# Fitting an antibody to a helical surface of Rpn6

How does a binder cover nonpolar side chains that lie among acidic and basic ones? Burying a hydrophobic patch is usually favorable, but any charge buried with it loses water and needs a new partner. This is the problem posed by a mostly helical site on the target, the 26S proteasome regulatory subunit Rpn6 N-terminal domain-containing protein from malvids. All structures and outcomes here come from computer prediction, not experiment.

Target sequence: MSSSYLPATTDSIAQALEASNRSDSISILYRVLDDPSSSPDALRIKEQAITNLSDYLREENRAQDLCNLLTVETLLFTDSQGKNCQNCQGNY

Starting antibody Fv: VH: EVQLVESGGGLVQPGGSLRLSCAASEFTIRRYGMSWVRQAPGKGLEWVSVIQLLGNTYYADSVKGRFTISRDNSKNTLYLQMNSLRAEDTGVYYCARFLVIMLNYWGQGTLVTVSS VL: DIQMTQSPSSLSASVGDRVTITCQASQDIKRSLNWYQQKPGKAPKLLIFDADVLHTGVPSRFSASGSGTDFTFTISSLQPEDIATYYCHQNYNYPWTFGQGTRLEIK

Here is the predicted structure of the unmutated complex.
């Protein structure tokens, strides 16, 4: 029924960065990440979303979640895996 | 609209095998982790397994060595091969899509009954 | 393994009541805690993730809080369609585990 994602645009990332609290920002960022688009502009916006989300996860020392997030970035920009996830437990 | 449709459940005797399928539509499963979660009749949810983006797999202790999660990205389909089934494996099996930290979409479930 | 203790196991409340459910982790799971709603005969539905973040389309009467080991889920004004079983779920470490569930009924 309603869309679960936000189009990955300059406006949507701005909405996340201007949100009044962490929870609203995170909600918007994951909705941007869930956009099915693979256009160059959408990928650039998703990279910004991933950067902001990774800061939250790093601050909480959530290494497995951070590994999952960075792997999403890798797959969005390539068809092949660009990183070996073995390093996610201690090195990024 | 994101959809997940499980199939392959049924009645099987203890020690038997079943293969469950989960067909995904409106998204590409290779962009997500995928998980199986089960629910015994009248009981709560129990995580069974996940396959993450890089293909690494993880299992609950109760199924480790007996169940195998896999996917076929060309068919956009997730699988659960269940061997050496036991009565306690009886339940509804849901597939669910994993986005980094959350299981945000679930299928309708398929019933597995392990009984003599 | 991380054990999730959810309470109460069942609850009856009137429409309009504030409902609170708690979930306790056996070790520090940071904010890696999600809440699911399961209506009778239906698949679970994600309501809240990352301890306090509402999933898209979830009504604002639902909220949650907590970090570490103690987490709270709240319905500010209970509606008839909120009849369901509610589960907390940790995905901080494998194996992922759910609470035993809280069955919510309307008086």
């Amino acid at each position: 029924m309603s869309s679960s994602y936000l189009p990955a645009t300059t406006d949507s990332i701005a909405q996340a960065l201007e949100a009044s609290n962490r929870s609203d920002s995170i909600s918007i960022l994951y909705r941007v990440l869930d956009d099915p688009s693979s256009s160059p502009d959408a990928l650039r916006i998703k990279e910004q979303a991933i950067t902001n989300l990774s800061d939250y996860l790093r601050e909480e020392n959530r290494a497995q979640d951070l590994c999952n997030l960075l792997t999403v970035e890798t797959l969005l920009f390539t068809d092949s895996q660009g990183k070996n996830c073995q390093n996610c437990q201690g090195n990024y | 609209e994101v959809q997940l449709v499980e199939s392959g459940g049924g009645l099987v005797q203890p020690g038997g095998s079943l293969r469950l399928s989960c067909a995904a539509s409106e998204f590409t499963i290779r962009r997500y982790g995928m998980s199986w979660v089960r629910q015994a009749p009248g009981k709560g949810l129990e995580w069974v397994s996940v396959i993450q983006l890089l293909g690494n797999t993880y299992y609950a202790d109760s199924v480790k060595g007996r169940f195998t999660i896999s996917r076929d990205n060309s068919k956009n389909t997730l699988y659960l091969q269940m061997n050496s089934l036991r009565a306690e494996d009886t339940g509804v099996y849901y597939c669910a899509r994993f986005l980094v930290i959350m299981l945000n979409y679930w299928g309708q479930g398929t019933l597995v009954t392990v009984s003599s | 393994d991380i054990q999730m203790t959810q309470s109460p196991s069942s609850l009856s409340a009137s429409v309009g009541d504030r409902v609170t459910i708690t979930c306790q982790a056996s070790q520090d799971i940071k904010r890696s805690l999600n809440w699911y709603q399961q209506k009778p005969g239906k698949a679970p539905k994600l309501l809240i993730f990352d301890a306090d973040v509402l999933h898209t389309g979830v009504p604002s009467r639902f909220s949650a809080s907590g970090s570490g080991t103690d987490f709270t889920f709240t319905i500010s004004s209970l509606q008839p369609e909120d009849i369901a079983t509610y589960y907390c779920h940790q995905n901080y470490n494998y194996p992922w585990t759910f609470g035993q569930g809280t069955r919510l009924e309307i008086k």

HC and LC mark the antibody's heavy and light chains, and residues without either label belong to the target. Numbering runs sequentially along each chain instead of following an antibody scheme.

In the starting model, HC CDR3 lies against target Y30 and its neighbors, while HC CDR2 meets T71, V72 and L75. The LC reaches the helix carrying R22, I26 and S27, along with E60 and R62. Each trial modifies the running best, which is initially this design.

## Trial 1

What happens when HC L53S in CDR2 is combined with HC I101P in CDR3?

Result: The variant scores far below the starting design and has no reliable pose. HC L53 normally covers target T71, V72 and L75, and HC I101 rests on Y30 and D65. Serine offers much less nonpolar surface, while proline restricts the backbone, so either substitution could be responsible.

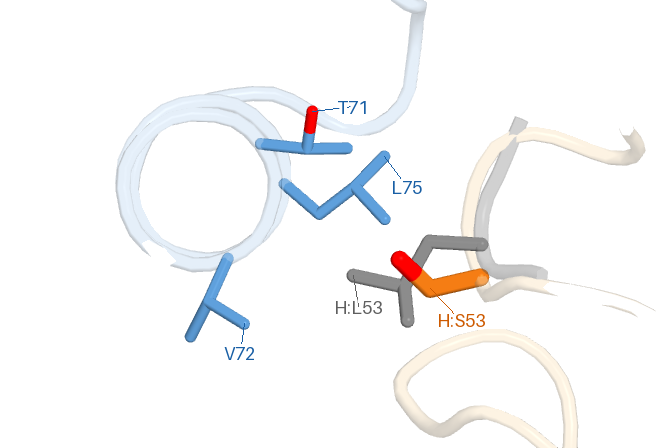
HC L53S near target T71, V72 and L75, with the variant laid onto the earlier pose (old side chain gray, new one orange, target residues blue). The close-ups each come from a single predicted structure, whose polar contacts are dashed; the description keeps to bonds found in a majority of the models.

## Trial 2

How does the design respond to LC R31K in CDR1 together with LC N91P in CDR3?

Result: Predicted binding is stronger, and this variant becomes the running best. LC K31 still lies against target R22 and E60 but lacks the arginine's salt bridge to E60. LC position 91 only grazes D65, before and after, and LC T56 loses a hydrogen bond to target R31. These contacts do not explain the gain, and this trial alone cannot separate the two substitutions.

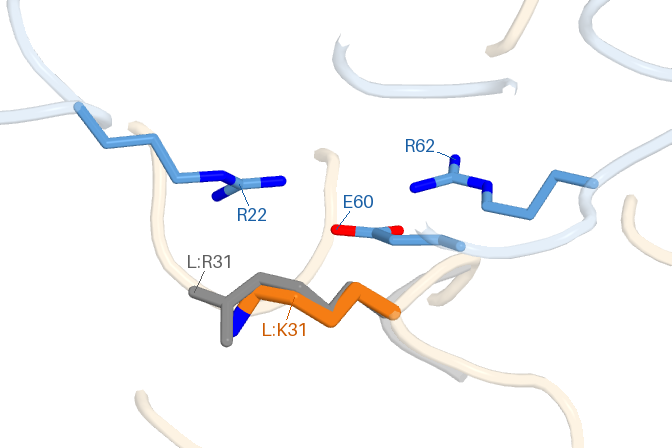
LC R31K with target R22, E60 and R62.

## Trial 3

What do two tyrosines, HC L54Y and LC T56Y, do in the CDR2 loops?

Result: The pair scores below the running best. HC Y54 keeps the leucine's contact with target T71, and LC Y56 adds S3 and S4 to the threonine's contact with target R31. Touching more of the target brings no benefit here, for reasons the contacts leave unclear.

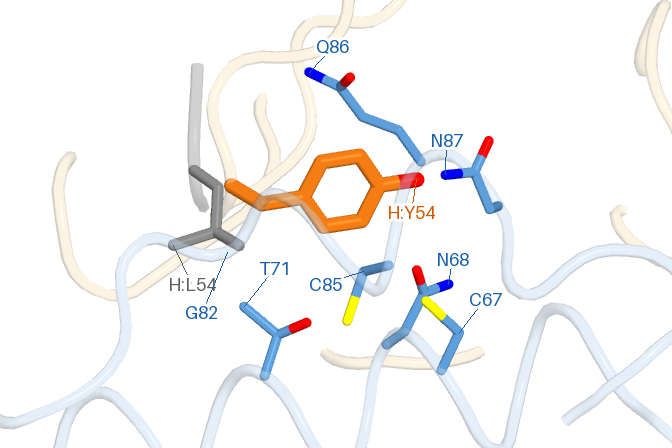
HC L54Y with nearby target residues, including N68, T71 and C85.

## Trial 4

What follows from HC R31K in CDR1 plus HC I101L in CDR3?

Result: Predicted binding is much weaker, and the model cannot place the antibody with confidence. In the running best, HC R31 hydrogen-bonds to target S38 near the like-charged K46, and HC I101 meets Y30 and D65. The substitutions preserve charge and hydrophobicity respectively, which suggests that shape matters at one or both positions.

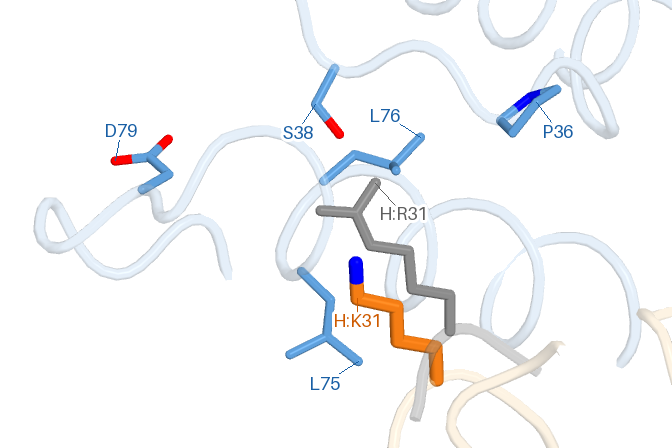
HC R31K with target P36, S38, L75, L76 and D79.

## Trial 5

How does the variant with HC Y105M in CDR3 and LC V53P in CDR2 fare?

Result: It scores far below the running best. HC M105 has no consistent contact where tyrosine rested on target S4. LC P53 keeps S23 and I26 but loses S27, and neighboring LC D52 loses its salt bridge to R22, perhaps because proline reshapes the loop. New contacts elsewhere, including a hydrogen bond from HC N104 to D34, do not compensate.

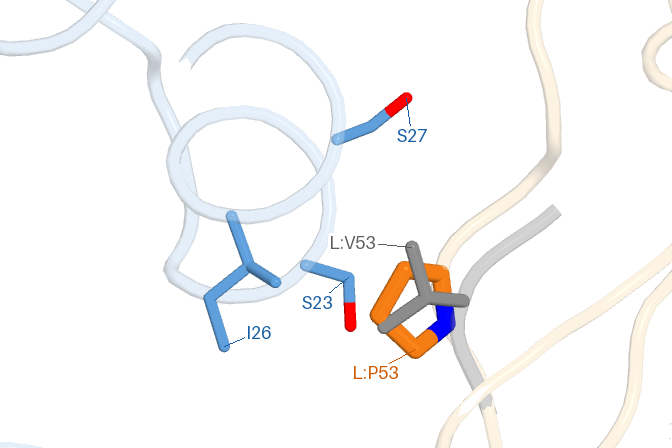
LC V53P with target S23, I26 and S27.

## Trial 6

What is the effect of LC P91A alone?

Result: Predicted binding becomes much weaker. Alanine, like proline, hardly reaches target D65, yet LC K31 loses its packing on R22 and LC F49 loses I26. The effect therefore seems indirect: proline's ring may hold LC CDR3 in a shape that supports the surrounding contacts.

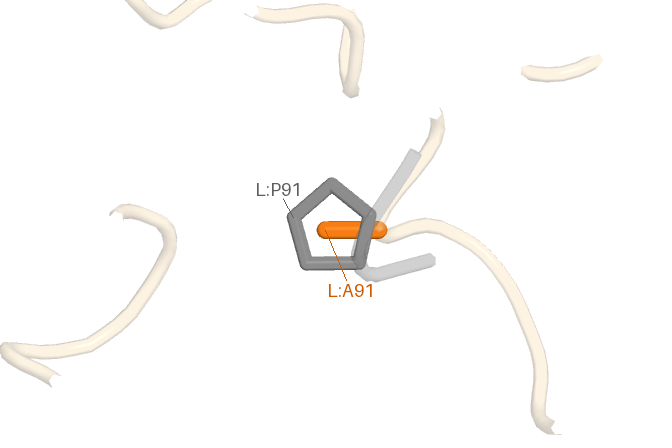
LC P91A, with no target residue close enough to be drawn.

## Trial 7

What happens when HC CDR3 takes both HC L99S and HC M102I?

Result: The design scores far below the running best, with no dependable pose. Both original side chains lie against target Y30, and HC L99 also meets D34. Serine shrinks one and isoleucine adds a branch near the backbone of the other, so either could spoil the fit around the aromatic ring.

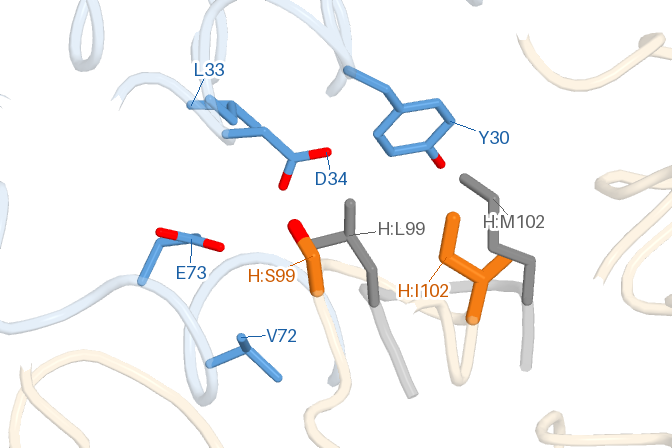
HC L99S and HC M102I with target Y30, L33, D34, V72 and E73.

## Trial 8

How does HC L54F perform alongside the framework substitution LC F49L?

Result: This combination gives much weaker predicted binding. HC F54 extends from target T71 to T74 and L75, but LC L49 keeps only Y30, giving up the phenylalanine's contact with I26. HC L99 also loses Y30, and LC K31 loses E60. Poorer packing around I26 and Y30 may outweigh the added contacts, which include a hydrogen bond from LC S32 to D65.

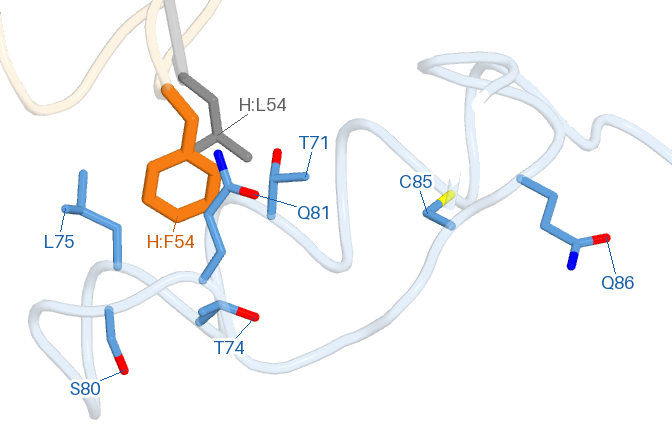
HC L54F with nearby target residues, including T71, T74 and L75.

## Trial 9

What comes of two charge-preserving substitutions, HC R31K and LC D50E?

Result: The variant scores below the running best. HC K31 only brushes target S38, to which arginine made a hydrogen bond. LC D50 forms salt bridges with both R22 and R62, whereas glutamate keeps only R62, and HC V100 also loses its packing on N68. The position of each charged group probably counts as well as its sign.

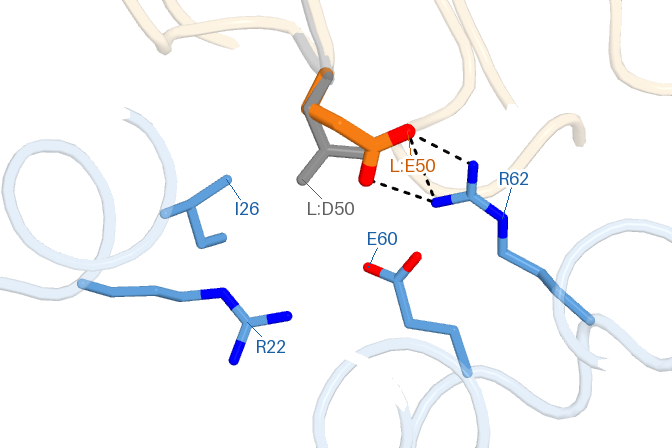
LC D50E with target R22, I26, E60 and R62.

## Trial 10

What do the adjacent substitutions LC D52M and LC V53L do to CDR2?

Result: Predicted binding is far weaker, and no convincing pose emerges. Methionine cannot replace the salt bridge from LC D52 to target R22. Leucine is also larger than LC V53, which fits against S23, I26 and S27. Lost charge pairing, crowding or both could account for the drop.

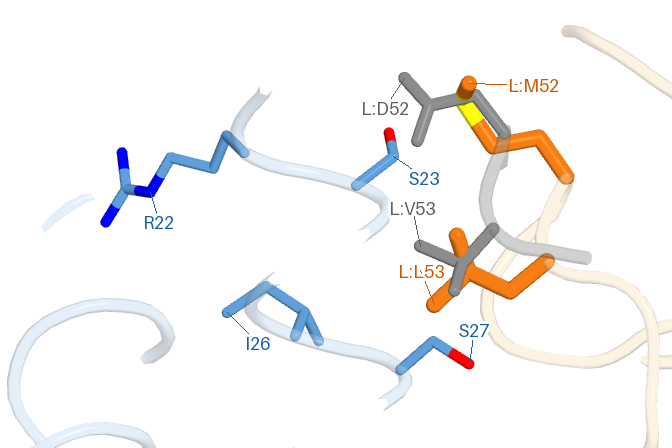
LC D52M and LC V53L with target R22, S23, I26 and S27.

## Trial 11

What happens when LC K31R returns this position to its starting residue?

Result: The variant scores above the running best and takes its place. Arginine keeps the packing on target R22 and E60 and restores the salt bridge to E60. Its longer reach and broad guanidinium group probably suit that carboxylate better, despite the nearby positive charge of R22. This suggests that the gain in trial 2 came from LC N91P, which is carried forward.

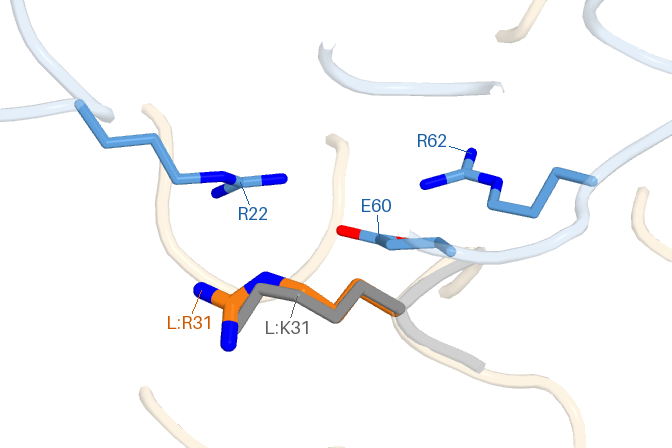
LC K31R with target R22, E60 and R62.

## Trial 12

How does LC N93I in CDR3 affect the design?

Result: It makes predicted binding much weaker and leaves the pose uncertain. LC N93 hydrogen-bonds to target Q64 in the starting design but only skims it in the running best. So light a contact does not explain the drop, although a branched, nonpolar side chain may disturb the loop or sit poorly beside glutamine.

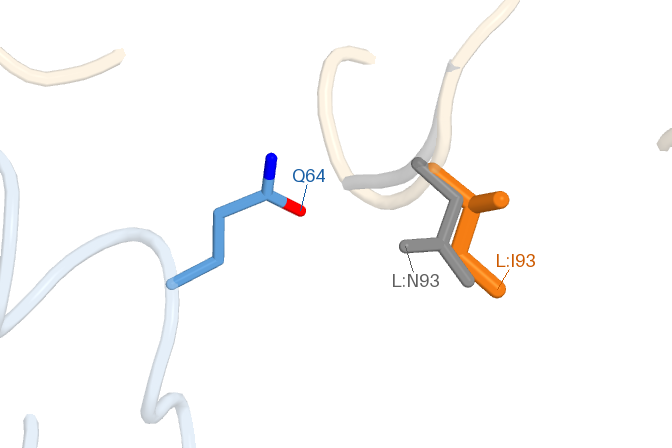
LC N93I near target Q64, with the variant laid onto the earlier pose.

## Trial 13

What is the outcome of LC S32N in CDR1?

Result: The variant scores far below the running best and cannot be placed reliably. LC S32 makes only marginal contact with target R62 and D65. Asparagine is also polar but takes more room, so this position may need to stay small.

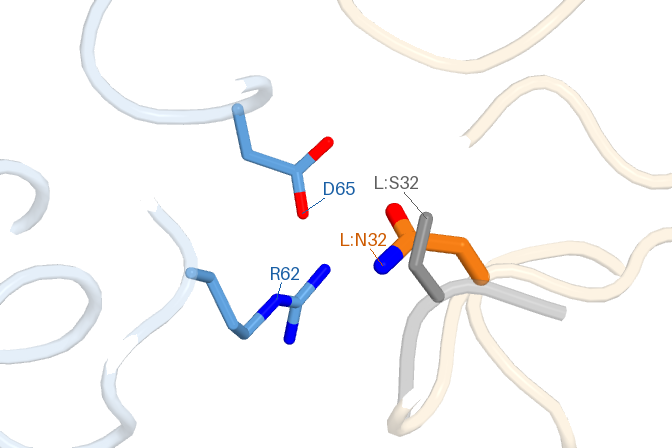
LC S32N with target R62 and D65.

## Trial 14

What does one extra carbon, from HC V100I, do in CDR3?

Result: Predicted binding is much weaker. Isoleucine keeps the valine's packing on target Y30, N68 and L69 and adds V72. However, its backbone no longer hydrogen-bonds to N68, and HC L99 loses D34. The larger side chain probably nudges the loop out of position.

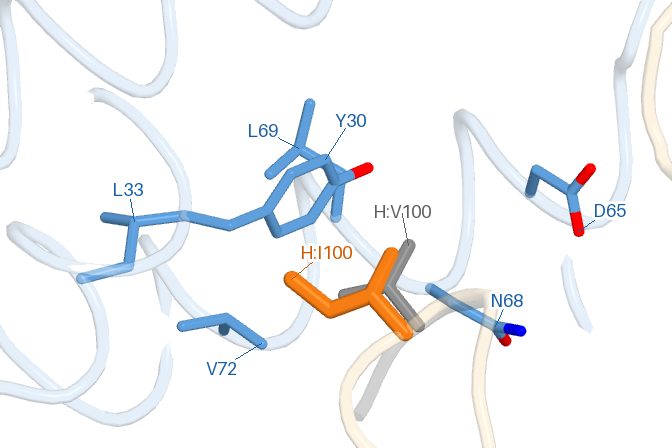
HC V100I with target Y30, L33, D65, N68, L69 and V72.

## Trial 15

How does HC I101L fare on its own?

Result: It scores far below the running best. Leucine still meets target Y30 and D65, but HC V100 loses its backbone hydrogen bond to N68 and HC L99 loses D34, as in trial 14. HC Y105 gains a hydrogen bond to S4 without making up the difference. The two isomers differ only in branching, so isoleucine's shape appears to help seat the loop. This substitution may also explain much of the loss in trial 4.

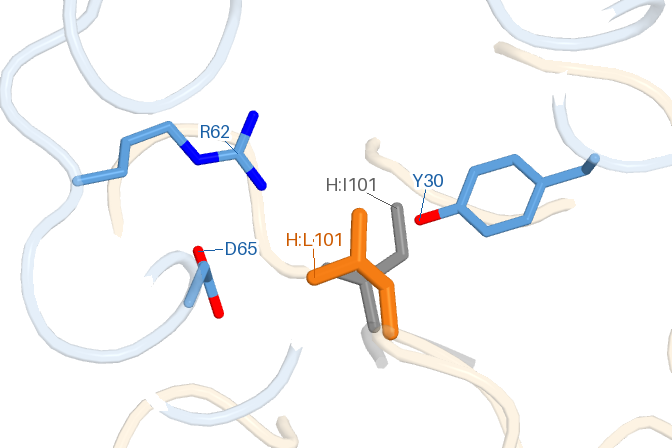
HC I101L with target Y30, R62 and D65.

## Trial 16

What does HC L99T do in CDR3?

Result: Predicted binding turns far weaker, without a trustworthy pose. Threonine is shorter and more polar than the leucine that lies against target Y30 and D34. Together with the serine in trial 7, this suggests that the position needs leucine's reach and nonpolar surface.

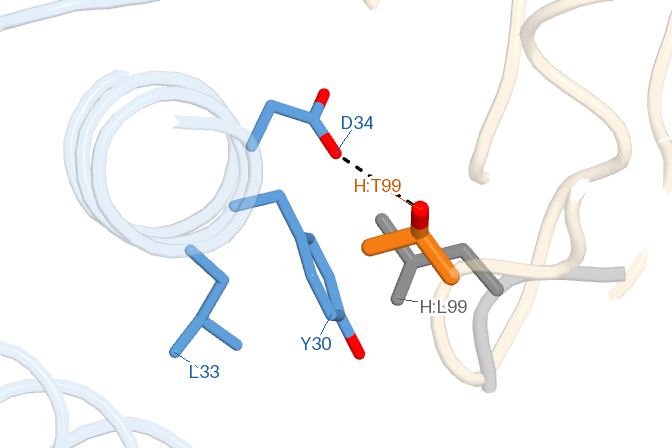
HC L99T with target Y30, L33 and D34.

## Trial 17

What happens with HC L53I in CDR2 and HC R97L in CDR3?

Result: The pair scores far below the running best. HC I53 keeps target V72 but loses T71 and L75, and HC L97 makes no lasting contact where arginine formed a salt bridge with D34. HC L99 also loses Y30, and LC F49 loses I26. Either substitution could be behind this wider loosening.

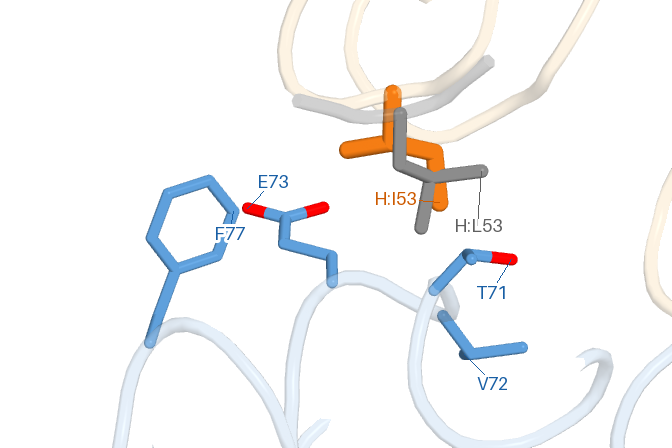
HC L53I with target T71, V72, E73 and F77, with the old binder laid onto the new pose.

## The best design

The best design overall comes from trial 11. It differs from the start only by LC N91P, scores above it and has a confidently predicted interface.

Final sequence: VH: EVQLVESGGGLVQPGGSLRLSCAASEFTIRRYGMSWVRQAPGKGLEWVSVIQLLGNTYYADSVKGRFTISRDNSKNTLYLQMNSLRAEDTGVYYCARFLVIMLNYWGQGTLVTVSS VL: DIQMTQSPSSLSASVGDRVTITCQASQDIKRSLNWYQQKPGKAPKLLIFDADVLHTGVPSRFSASGSGTDFTFTISSLQPEDIATYYCHQPYNYPWTFGQGTRLEIK

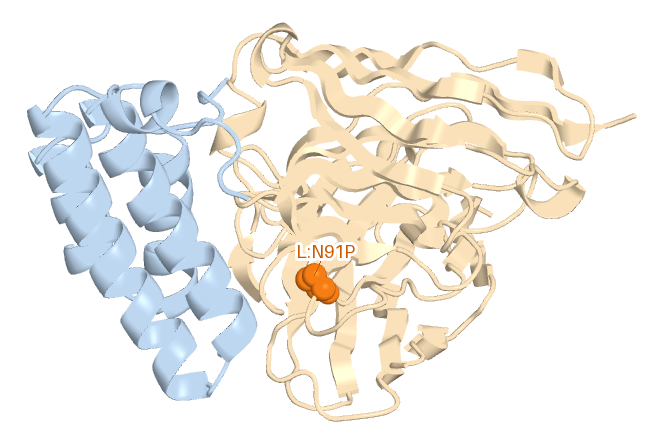
The whole final complex, with the target pale blue, the binder pale orange and the side chain that differs from the start, LC P91, as orange spheres.

## What this target wants from a binder

The predictions favor a closely fitted hydrophobic surface around target Y30, supplied by HC L99, V100, I101 and M102 and by LC F49. Single substitutions give the clearest evidence: leucine at HC 99, valine at HC 100 and isoleucine at HC 101, with the backbone hydrogen bond from HC V100 to target N68 intact. On either side, HC L53 covers T71, V72 and L75, and LC V53 covers S23, I26 and S27, although these two are tested only in paired substitutions.

Around that core, the models favor well-placed complementary charges. Arginine at LC 31 pairs with target E60 and is preferred to lysine. Evidence from paired substitutions also supports keeping HC R97 for D34, LC D50 for R22 and R62, and LC D52 for R22.

Positions with little direct contact matter too: the predictions favor proline at LC 91, serine at LC 32 and asparagine at LC 93. They argue against shortening or reshaping the side chains around Y30, disturbing the salt bridges, and adding bulk merely to touch more of the target.